User: The target is an LSM domain-containing protein from Lentilactobacillus, or possibly one domain of it: MTTTSSQFISVLMKAFLHKQMVSVELTDSHLSGSVIGIRDSQLFLQTLDKQITKIPLDQIKSAKVL

The starting binder is an antibody Fv: VH: EVQLVESGGGLVQPGGSLRLSCAASGFTFSSYSMSWVRQAPGKGLEWVSLISDGLDFTYYADSVKGRFTISRDNSKNTLYLQMNSLRAEDTAVYYCARLATVGGTSYFDVWGQGTLVTVSS VL: DIQMTQSPSSLSASVGDRVTITCQASQDIDSYLNWYQQKPGKAPKLLIYDASTLHTGVPSRFSGSGSGTDFTFTISSLQPEDIATYYCQQVDDIPFTFGQGTKVEIK

Here is the predicted structure of the unmutated complex.
Amino acid sequence: MTTTSSQFISVLMKAFLHKQMVSVELTDSHLSGSVIGIRDSQLFLQTLDKQITKIPLDQIKSAKVL
Amino acid sequence: EVQLVESGGGLVQPGGSLRLSCAASGFTFSSYSMSWVRQAPGKGLEWVSLISDGLDFTYYADSVKGRFTISRDNSKNTLYLQMNSLRAEDTAVYYCARLATVGGTSYFDVWGQGTLVTVSS
Amino acid sequence: DIQMTQSPSSLSASVGDRVTITCQASQDIDSYLNWYQQKPGKAPKLLIYDASTLHTGVPSRFSGSGSGTDFTFTISSLQPEDIATYYCQQVDDIPFTFGQGTKVEIK
Repeated sequence: MTTTSSQFISVLMKAFLHKQMVSVELTDSHLSGSVIGIRDSQLFLQTLDKQITKIPLDQIKSAKVL
Repeated sequence: EVQLVESGGGLVQPGGSLRLSCAASGFTFSSYSMSWVRQAPGKGLEWVSLISDGLDFTYYADSVKGRFTISRDNSKNTLYLQMNSLRAEDTAVYYCARLATVGGTSYFDVWGQGTLVTVSS
Repeated sequence: DIQMTQSPSSLSASVGDRVTITCQASQDIDSYLNWYQQKPGKAPKLLIYDASTLHTGVPSRFSGSGSGTDFTFTISSLQPEDIATYYCQQVDDIPFTFGQGTKVEIK
């Protein structure tokens, strides 16, 4: 589910709590994966290759549960 | 047999500190998020804190934020709650609970027996 | 924070009676609702998750229904061992809030 920018953090937190997959929209790309957590204004996302990517929250334009 | 056993409760004065422990057995401890849930005498259940599996992300109820610290030692299969600046309203039985996640939702499927913390002058 | 309101706070019923407990959320929580049983002096025990799914080993006399804000928990035929306090819990958002509980007694 895609929401307005002010609400995407709650989408990410719910996905973290329930181990749901998400897609996040960045300026030039999209990333999909499992939310590992949110810390220090960064999203920790584990992509399908099992790599953990740190994404600054201010670079996220939208997020949705897959 | 999956089991959680709390310890470390007792009588403490306001402003004091206690550290609770929860020993886990019968499952892969490091694979589960864990929580503390408390219950004041004669009252209902109150969620206190959660620590994630993996990178140990932590979350707290507002009533304890800044005073309590949840932590885990996966090599010892043990969950901890460090409680500082204790107040009378922290008096409760403290339960350790395992958070299970199935089908995109979560629930506390295993609970310990609880340990009593009494904060009194 | 999401508030959970249970009704009634207590009830008394005979063995074999149908018992119904309701739980209302202060906002839409979809089906992110669980039900727990707590017997005196014991830890809570999970009965139902995702509003209506029975946890493994839970007797079929227990059931749950609802979505959004209004949820119902039912014991189809009350048994002596069902004397307990029952709690709903939302897991839509942190903090994971519980209802205040419903104490069920036998007449």

Where do they meet?

Advisor: The site spans a helical stretch of the target, an adjoining loop and nearby strands. The antibody's CDR-H2 loop covers strand residues Ile36 to Arg39 and Phe44, along with helical Met13 and Phe16. CDR-H3 and the light chain surround target Leu17, His18 and Gln20, while aspartates pair with target Lys14 and Lys19. Numbering is sequential along each chain.

All structures and binding effects here are model predictions, so experiments might show something different.

User: The first trial is heavy-chain F57A + T105S. How does it compare with the start?

Advisor: It is predicted to bind more weakly. Phe57 in CDR-H2 lies across target Ile36 to Arg39 and Phe44, and alanine loses that whole patch. Position 105 in CDR-H3 grazes target His18 either way. The lost ring is the likelier cause, though the changes are not separated. The start remains the reference, the best design so far.

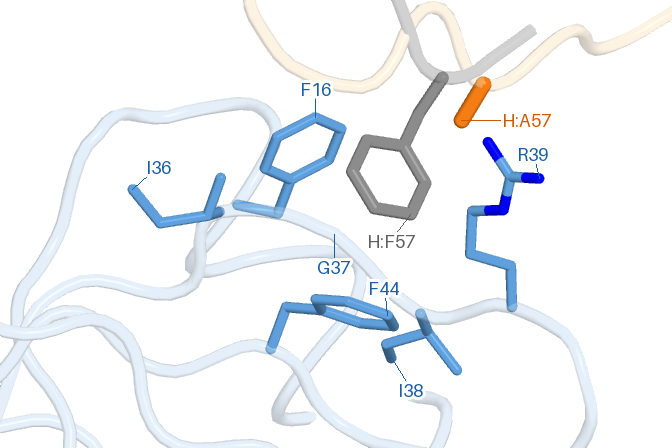
Heavy-chain F57A near target Ile36 to Arg39 and Phe44, with the old side chain gray, the new one orange and target residues blue. Each close-up shows one of several predicted models, with close polar atoms joined by dashes; some don't hold up in repeat predictions, and the text doesn't count them.

User: What about heavy-chain A100R + light-chain D93N?

Advisor: The pair is predicted to boost binding, and both changes enter the reference. In CDR-L3, Asp93 has no steady contact, whereas Asn93 hydrogen-bonds to target Ser10, including its backbone, and rests against Met13. An amide can donate hydrogen bonds that a carboxylate cannot. Position 100 in CDR-H3 has no lasting contact before or after, but an indirect contribution remains possible.

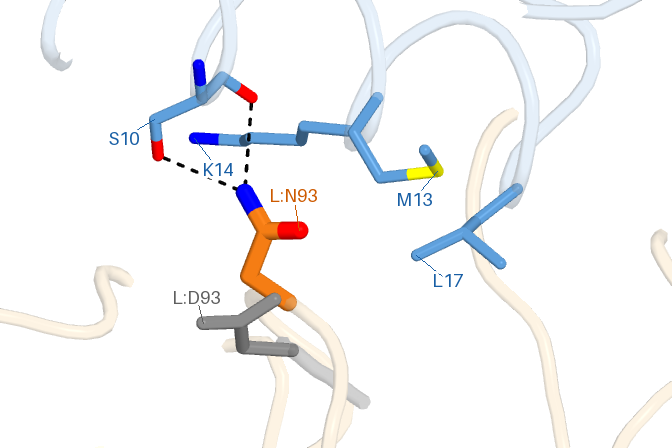
Light-chain D93N with target Ser10, Met13, Lys14 and Leu17.

User: And heavy-chain F57W + T101Q?

Advisor: This is a poorer predicted binder. Trp57 covers the same target residues as phenylalanine. In CDR-H3, Gln101 keeps threonine's contact with target Lys19 but trades His18 for a hydrogen bond to the Leu17 backbone. Heavy-chain Tyr59 and Ser106 each lose a hydrogen bond, so either larger side chain may be unsettling its neighbors.

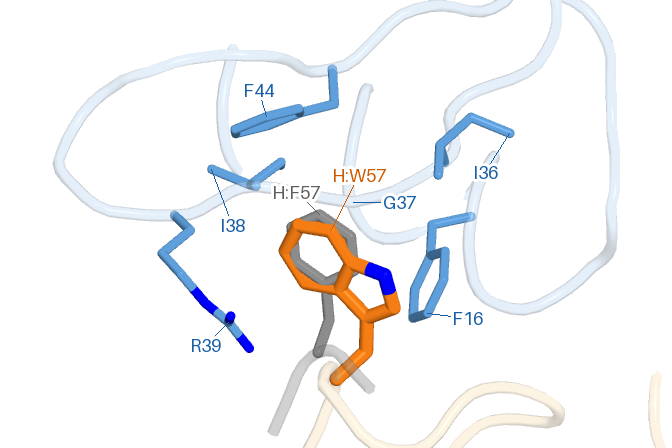
Heavy-chain F57W with target Phe16, Ile36 to Arg39 and Phe44.

User: What does heavy-chain F57I do alone?

Advisor: Predicted binding is about the same, so the reference keeps Phe57. Isoleucine holds on to target Gly37 and Arg39 and reaches Phe16, giving up Ile36, Ile38 and Phe44. An aromatic ring appears dispensable here.

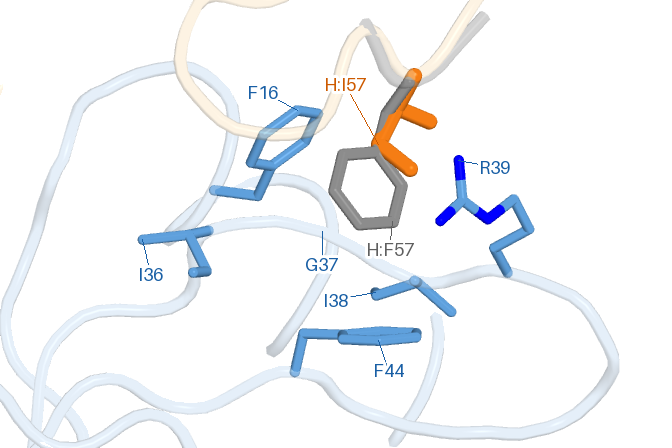
Heavy-chain F57I with target Phe16, Ile36 to Arg39 and Phe44.

User: How about heavy-chain T105I?

Advisor: It makes little difference to predicted binding and is not kept. Threonine only brushes target His18, and isoleucine finds no steady partner, so the added hydrophobic surface seems to go unused.

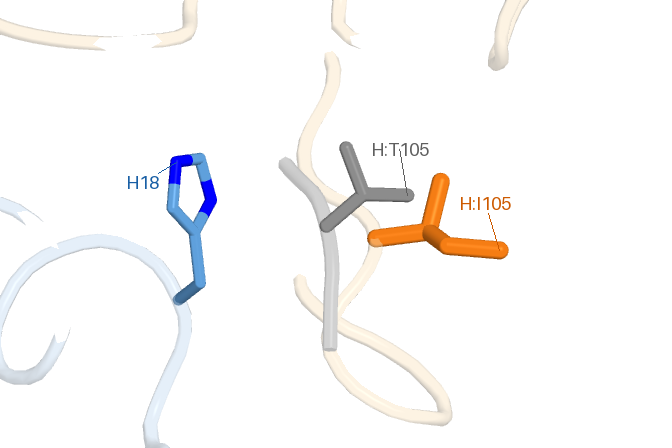
Heavy-chain T105I beside target His18.

User: What happens with light-chain I94N?

Advisor: The change is predicted to destabilize the complex. Ile94 in CDR-L3 sits against target Met13 and Leu17. Asparagine loses both, and neighboring Asn93 loses part of its hold. This oily face of the helix probably needs a nonpolar partner.

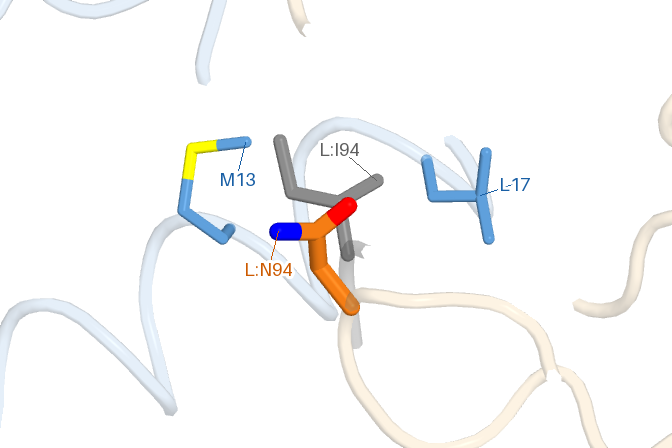
Light-chain I94N with target Met13 and Leu17.

User: And heavy-chain Y59F + light-chain V91W?

Advisor: Together they are predicted to diminish binding. Phe59 in CDR-H2 still meets target Met13 and Phe16 but lacks the hydroxyl that bonds to the Ile38 backbone. Trp91 in CDR-L3 keeps valine's packing and backbone hydrogen bond with target His18. New light-chain hydrogen bonds form, but heavy-chain Asp53 loses its salt bridge to target Lys19. Either change could be responsible.

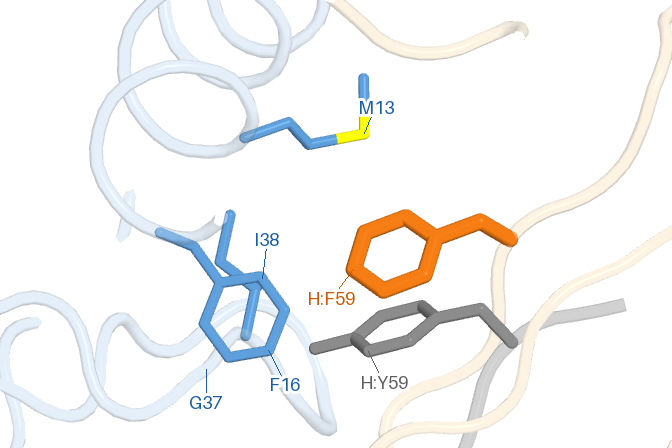
Heavy-chain Y59F with target Met13, Phe16, Gly37 and Ile38.

User: What does heavy-chain G54M do?

Advisor: It is predicted to bind more tightly, and Met54 joins the reference. Glycine at this CDR-H2 position has no steady contact, while methionine reaches target Ile36. Adjacent Leu55 also regains a backbone hydrogen bond to target Arg39. Covering more hydrophobic strand surface plausibly outweighs the hydrogen bonds lost at heavy-chain Tyr59 and light-chain Asn93.

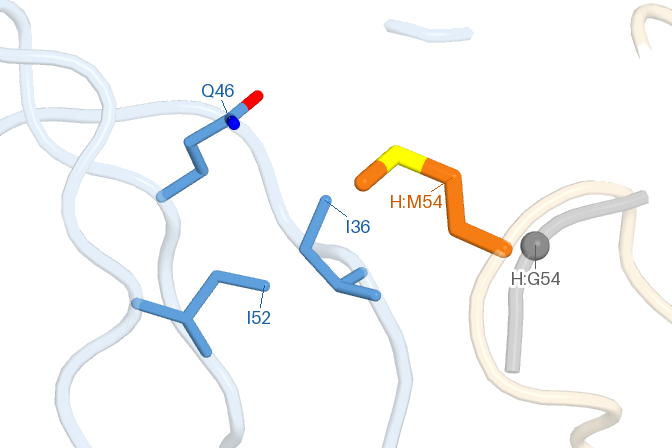
Heavy-chain G54M with target Ile36, Gln46 and Ile52.

User: How does heavy-chain F57V fare?

Advisor: Valine gives a poorer predicted binder. It touches target Phe16 and Arg39 but leaves Ile36, Gly37, Ile38 and Phe44. Being shorter than isoleucine, it may fill too little of the ring's space.

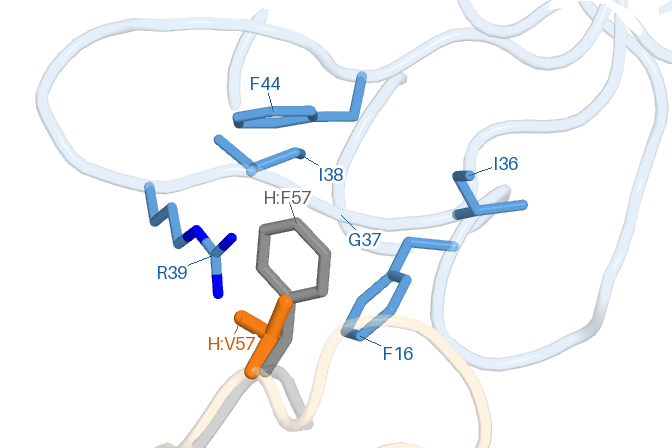
Heavy-chain F57V with target Phe16, Ile36 to Arg39 and Phe44.

User: What about heavy-chain G104T?

Advisor: Predicted binding weakens. Gly104 in CDR-H3 makes a backbone hydrogen bond to target Gln20. Threonine leans against Gln20 and bonds to His18 instead, while heavy-chain Thr101 and Ser106 give up contacts with that histidine. The loop may need glycine's flexibility to seat properly.

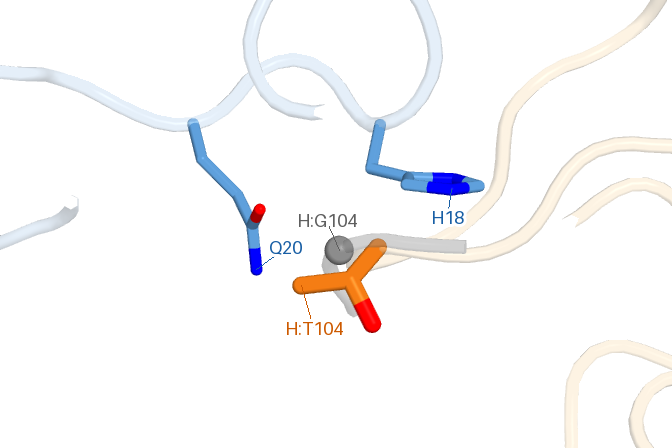
Heavy-chain G104T with target His18 and Gln20.

User: And heavy-chain F57L?

Advisor: Leucine is predicted to bind more weakly. Of phenylalanine's partners it keeps only target Gly37 and Arg39, and heavy-chain Leu55 loses its bond to Arg39. Since isoleucine is the same size and is tolerated, shape seems to matter as well as bulk.

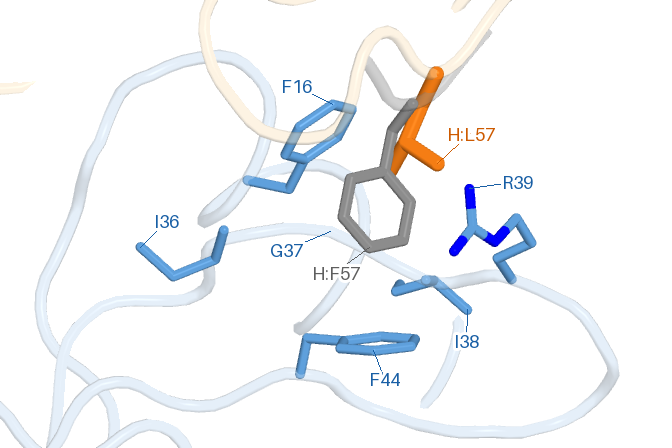
Heavy-chain F57L with target Phe16, Ile36 to Arg39 and Phe44.

User: What comes of heavy-chain L55V + L99F?

Advisor: The combination is predicted to destabilize the complex. Val55 still meets target Ile36 but lacks the backbone hydrogen bond to Arg39, and Phe99 in CDR-H3 merely skims target Leu17, as leucine does. That bond comes and goes in other trials, and contacts are both gained and lost elsewhere, so the cause is unclear.

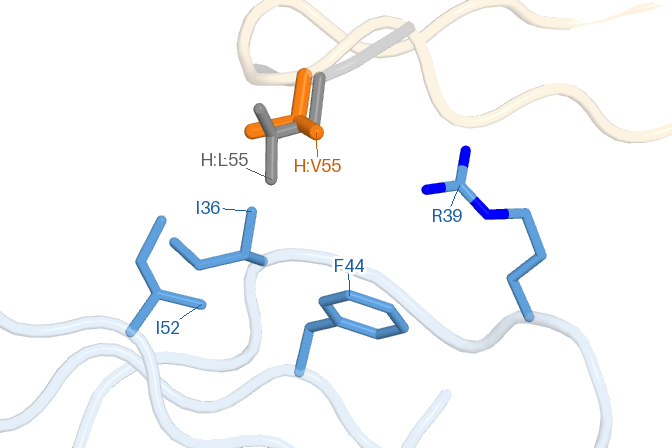
Heavy-chain L55V with target Ile36, Arg39, Phe44 and Ile52.

User: How about heavy-chain T105H?

Advisor: Histidine is predicted to boost binding and is carried into the reference. Like threonine, it only grazes target His18, but neighboring Ser106 now nestles against that residue. The benefit may be indirect, through the shape of CDR-H3.

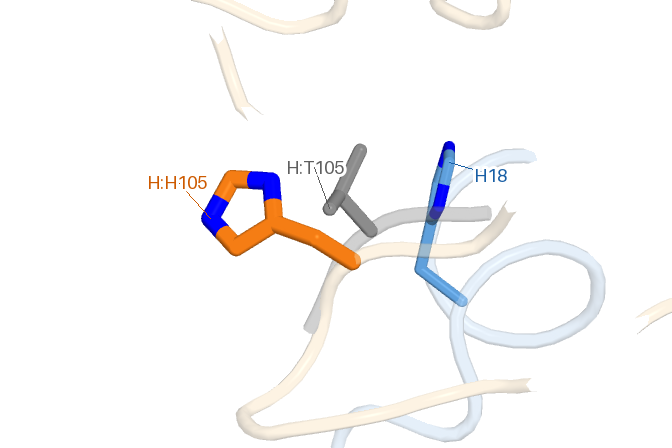
Heavy-chain T105H beside target His18.

User: What does heavy-chain F57I do in this reference?

Advisor: Predicted binding is essentially unchanged, and Phe57 stays. Here isoleucine keeps all the ring's target partners except Ile38, and heavy-chain Leu55 reaches target Ile52, which may compensate.

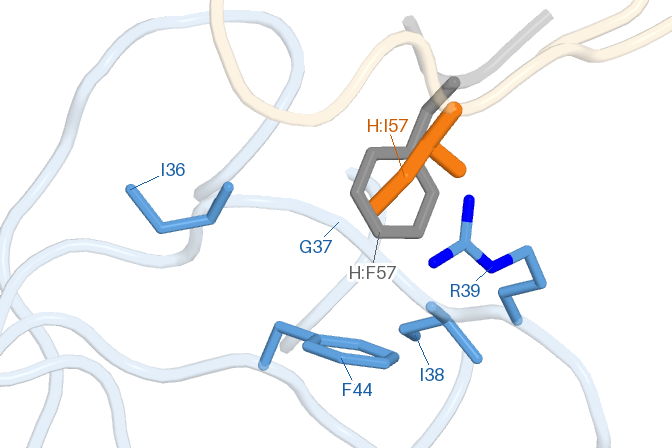
Heavy-chain F57I with target Ile36 to Arg39 and Phe44.

User: And heavy-chain F57I + H105T?

Advisor: That pair is predicted to bind more weakly. Ile57 makes the same contacts as in the previous trial, but with threonine back at 105, Ser106 no longer packs against target His18. Because F57I alone is neutral, the loss points to removing His105.

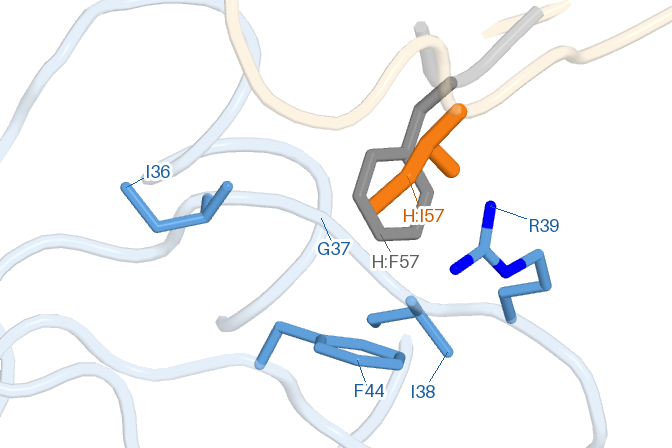
Heavy-chain F57I with target Ile36 to Arg39 and Phe44.

User: What happens with heavy-chain L99D + S106E?

Advisor: These changes are predicted to diminish binding. Ser106 fits against target His18 and hydrogen-bonds to it and to the Leu17 backbone, whereas glutamate only bonds to His18. Asp99 loses leucine's faint touch on Leu17, and heavy-chain Gly104 lets go of target Gln20. Negative charges may be costly in this snug space, though neither change is isolated.

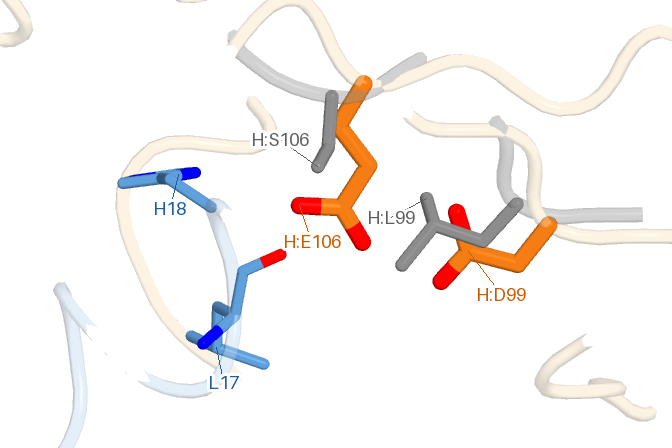
Heavy-chain S106E + L99D with target Leu17 and His18.

User: What about heavy-chain S33I + F57I?

Advisor: This is a better predicted binder, and both changes enter the reference. Ser33 in CDR-H1 has no steady contact, while isoleucine settles against the ring of target Phe16. Ile57 again covers target Ile36, Gly37, Arg39 and Phe44. Since F57I alone is neutral in the same background, the gain likely comes from Ile33 burying more of Phe16.

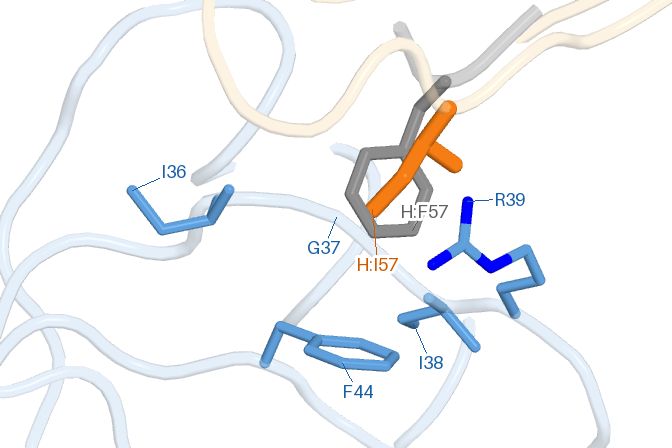
Heavy-chain F57I with target Ile36 to Arg39 and Phe44.

User: And heavy-chain S106Y + light-chain N93W?

Advisor: It is predicted to bind far more weakly, and no reliable arrangement of the complex emerges. In the reference, Ser106 hydrogen-bonds to target Leu17 and His18, and Asn93 to Ser10. Large rings may not fit where these small polar residues sit, but there are no trustworthy new contacts to show which is at fault.

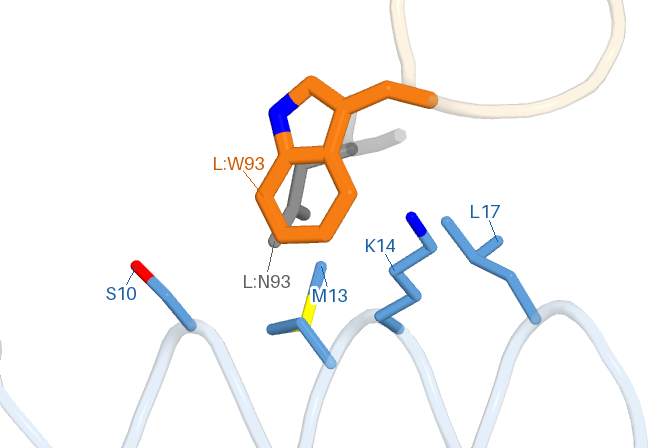
Light-chain N93W with target Ser10, Met13, Lys14 and Leu17.

User: Which design is best overall?

Advisor: The reference that follows S33I + F57I: VH: EVQLVESGGGLVQPGGSLRLSCAASGFTFSSYIMSWVRQAPGKGLEWVSLISDMLDITYYADSVKGRFTISRDNSKNTLYLQMNSLRAEDTAVYYCARLRTVGGHSYFDVWGQGTLVTVSS VL: DIQMTQSPSSLSASVGDRVTITCQASQDIDSYLNWYQQKPGKAPKLLIYDASTLHTGVPSRFSGSGSGTDFTFTISSLQPEDIATYYCQQVDNIPFTFGQGTKVEIK

It carries heavy-chain S33I + G54M + F57I + A100R + T105H and light-chain D93N. It is predicted to bind far more tightly than the start, and its interface is modelled with confidence.

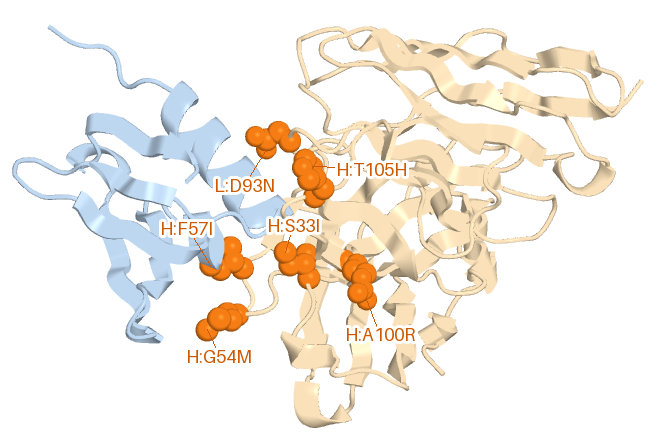
The whole final complex, with the target pale blue, the binder pale orange and side chains that differ from the start as orange spheres.

User: So what does this target want from a binder?

Advisor: The predictions favor broad nonpolar coverage. Heavy-chain Ile33, Leu50 and Tyr59 gather around target Phe16, and light-chain Ile94 and Phe96 cover Leu17, with Ile94 also reaching Met13. Over the strands, heavy-chain Met54 and Leu55 meet target Ile36 and Ile52, and position 57 does best with phenylalanine or isoleucine.

Around target His18 and Gln20, they favor small residues that hydrogen-bond, heavy-chain Gly104 and Ser106, with histidine between them. Light-chain Tyr32 and Val91 complete that part of the site. Polar contacts line the edges: light-chain Asn93 bonds to target Ser10, light-chain Asp30 and Asp92 pair with Lys14, and heavy-chain Asp53 with Lys19.

The predictions disfavor valine or leucine at heavy-chain 57, threonine at heavy-chain 104 and asparagine at light-chain 94. On the less certain evidence of paired changes, they also argue against acidic residues at heavy-chain 99 and 106, and against bulky aromatics at heavy-chain 106 or light-chain 91 and 93.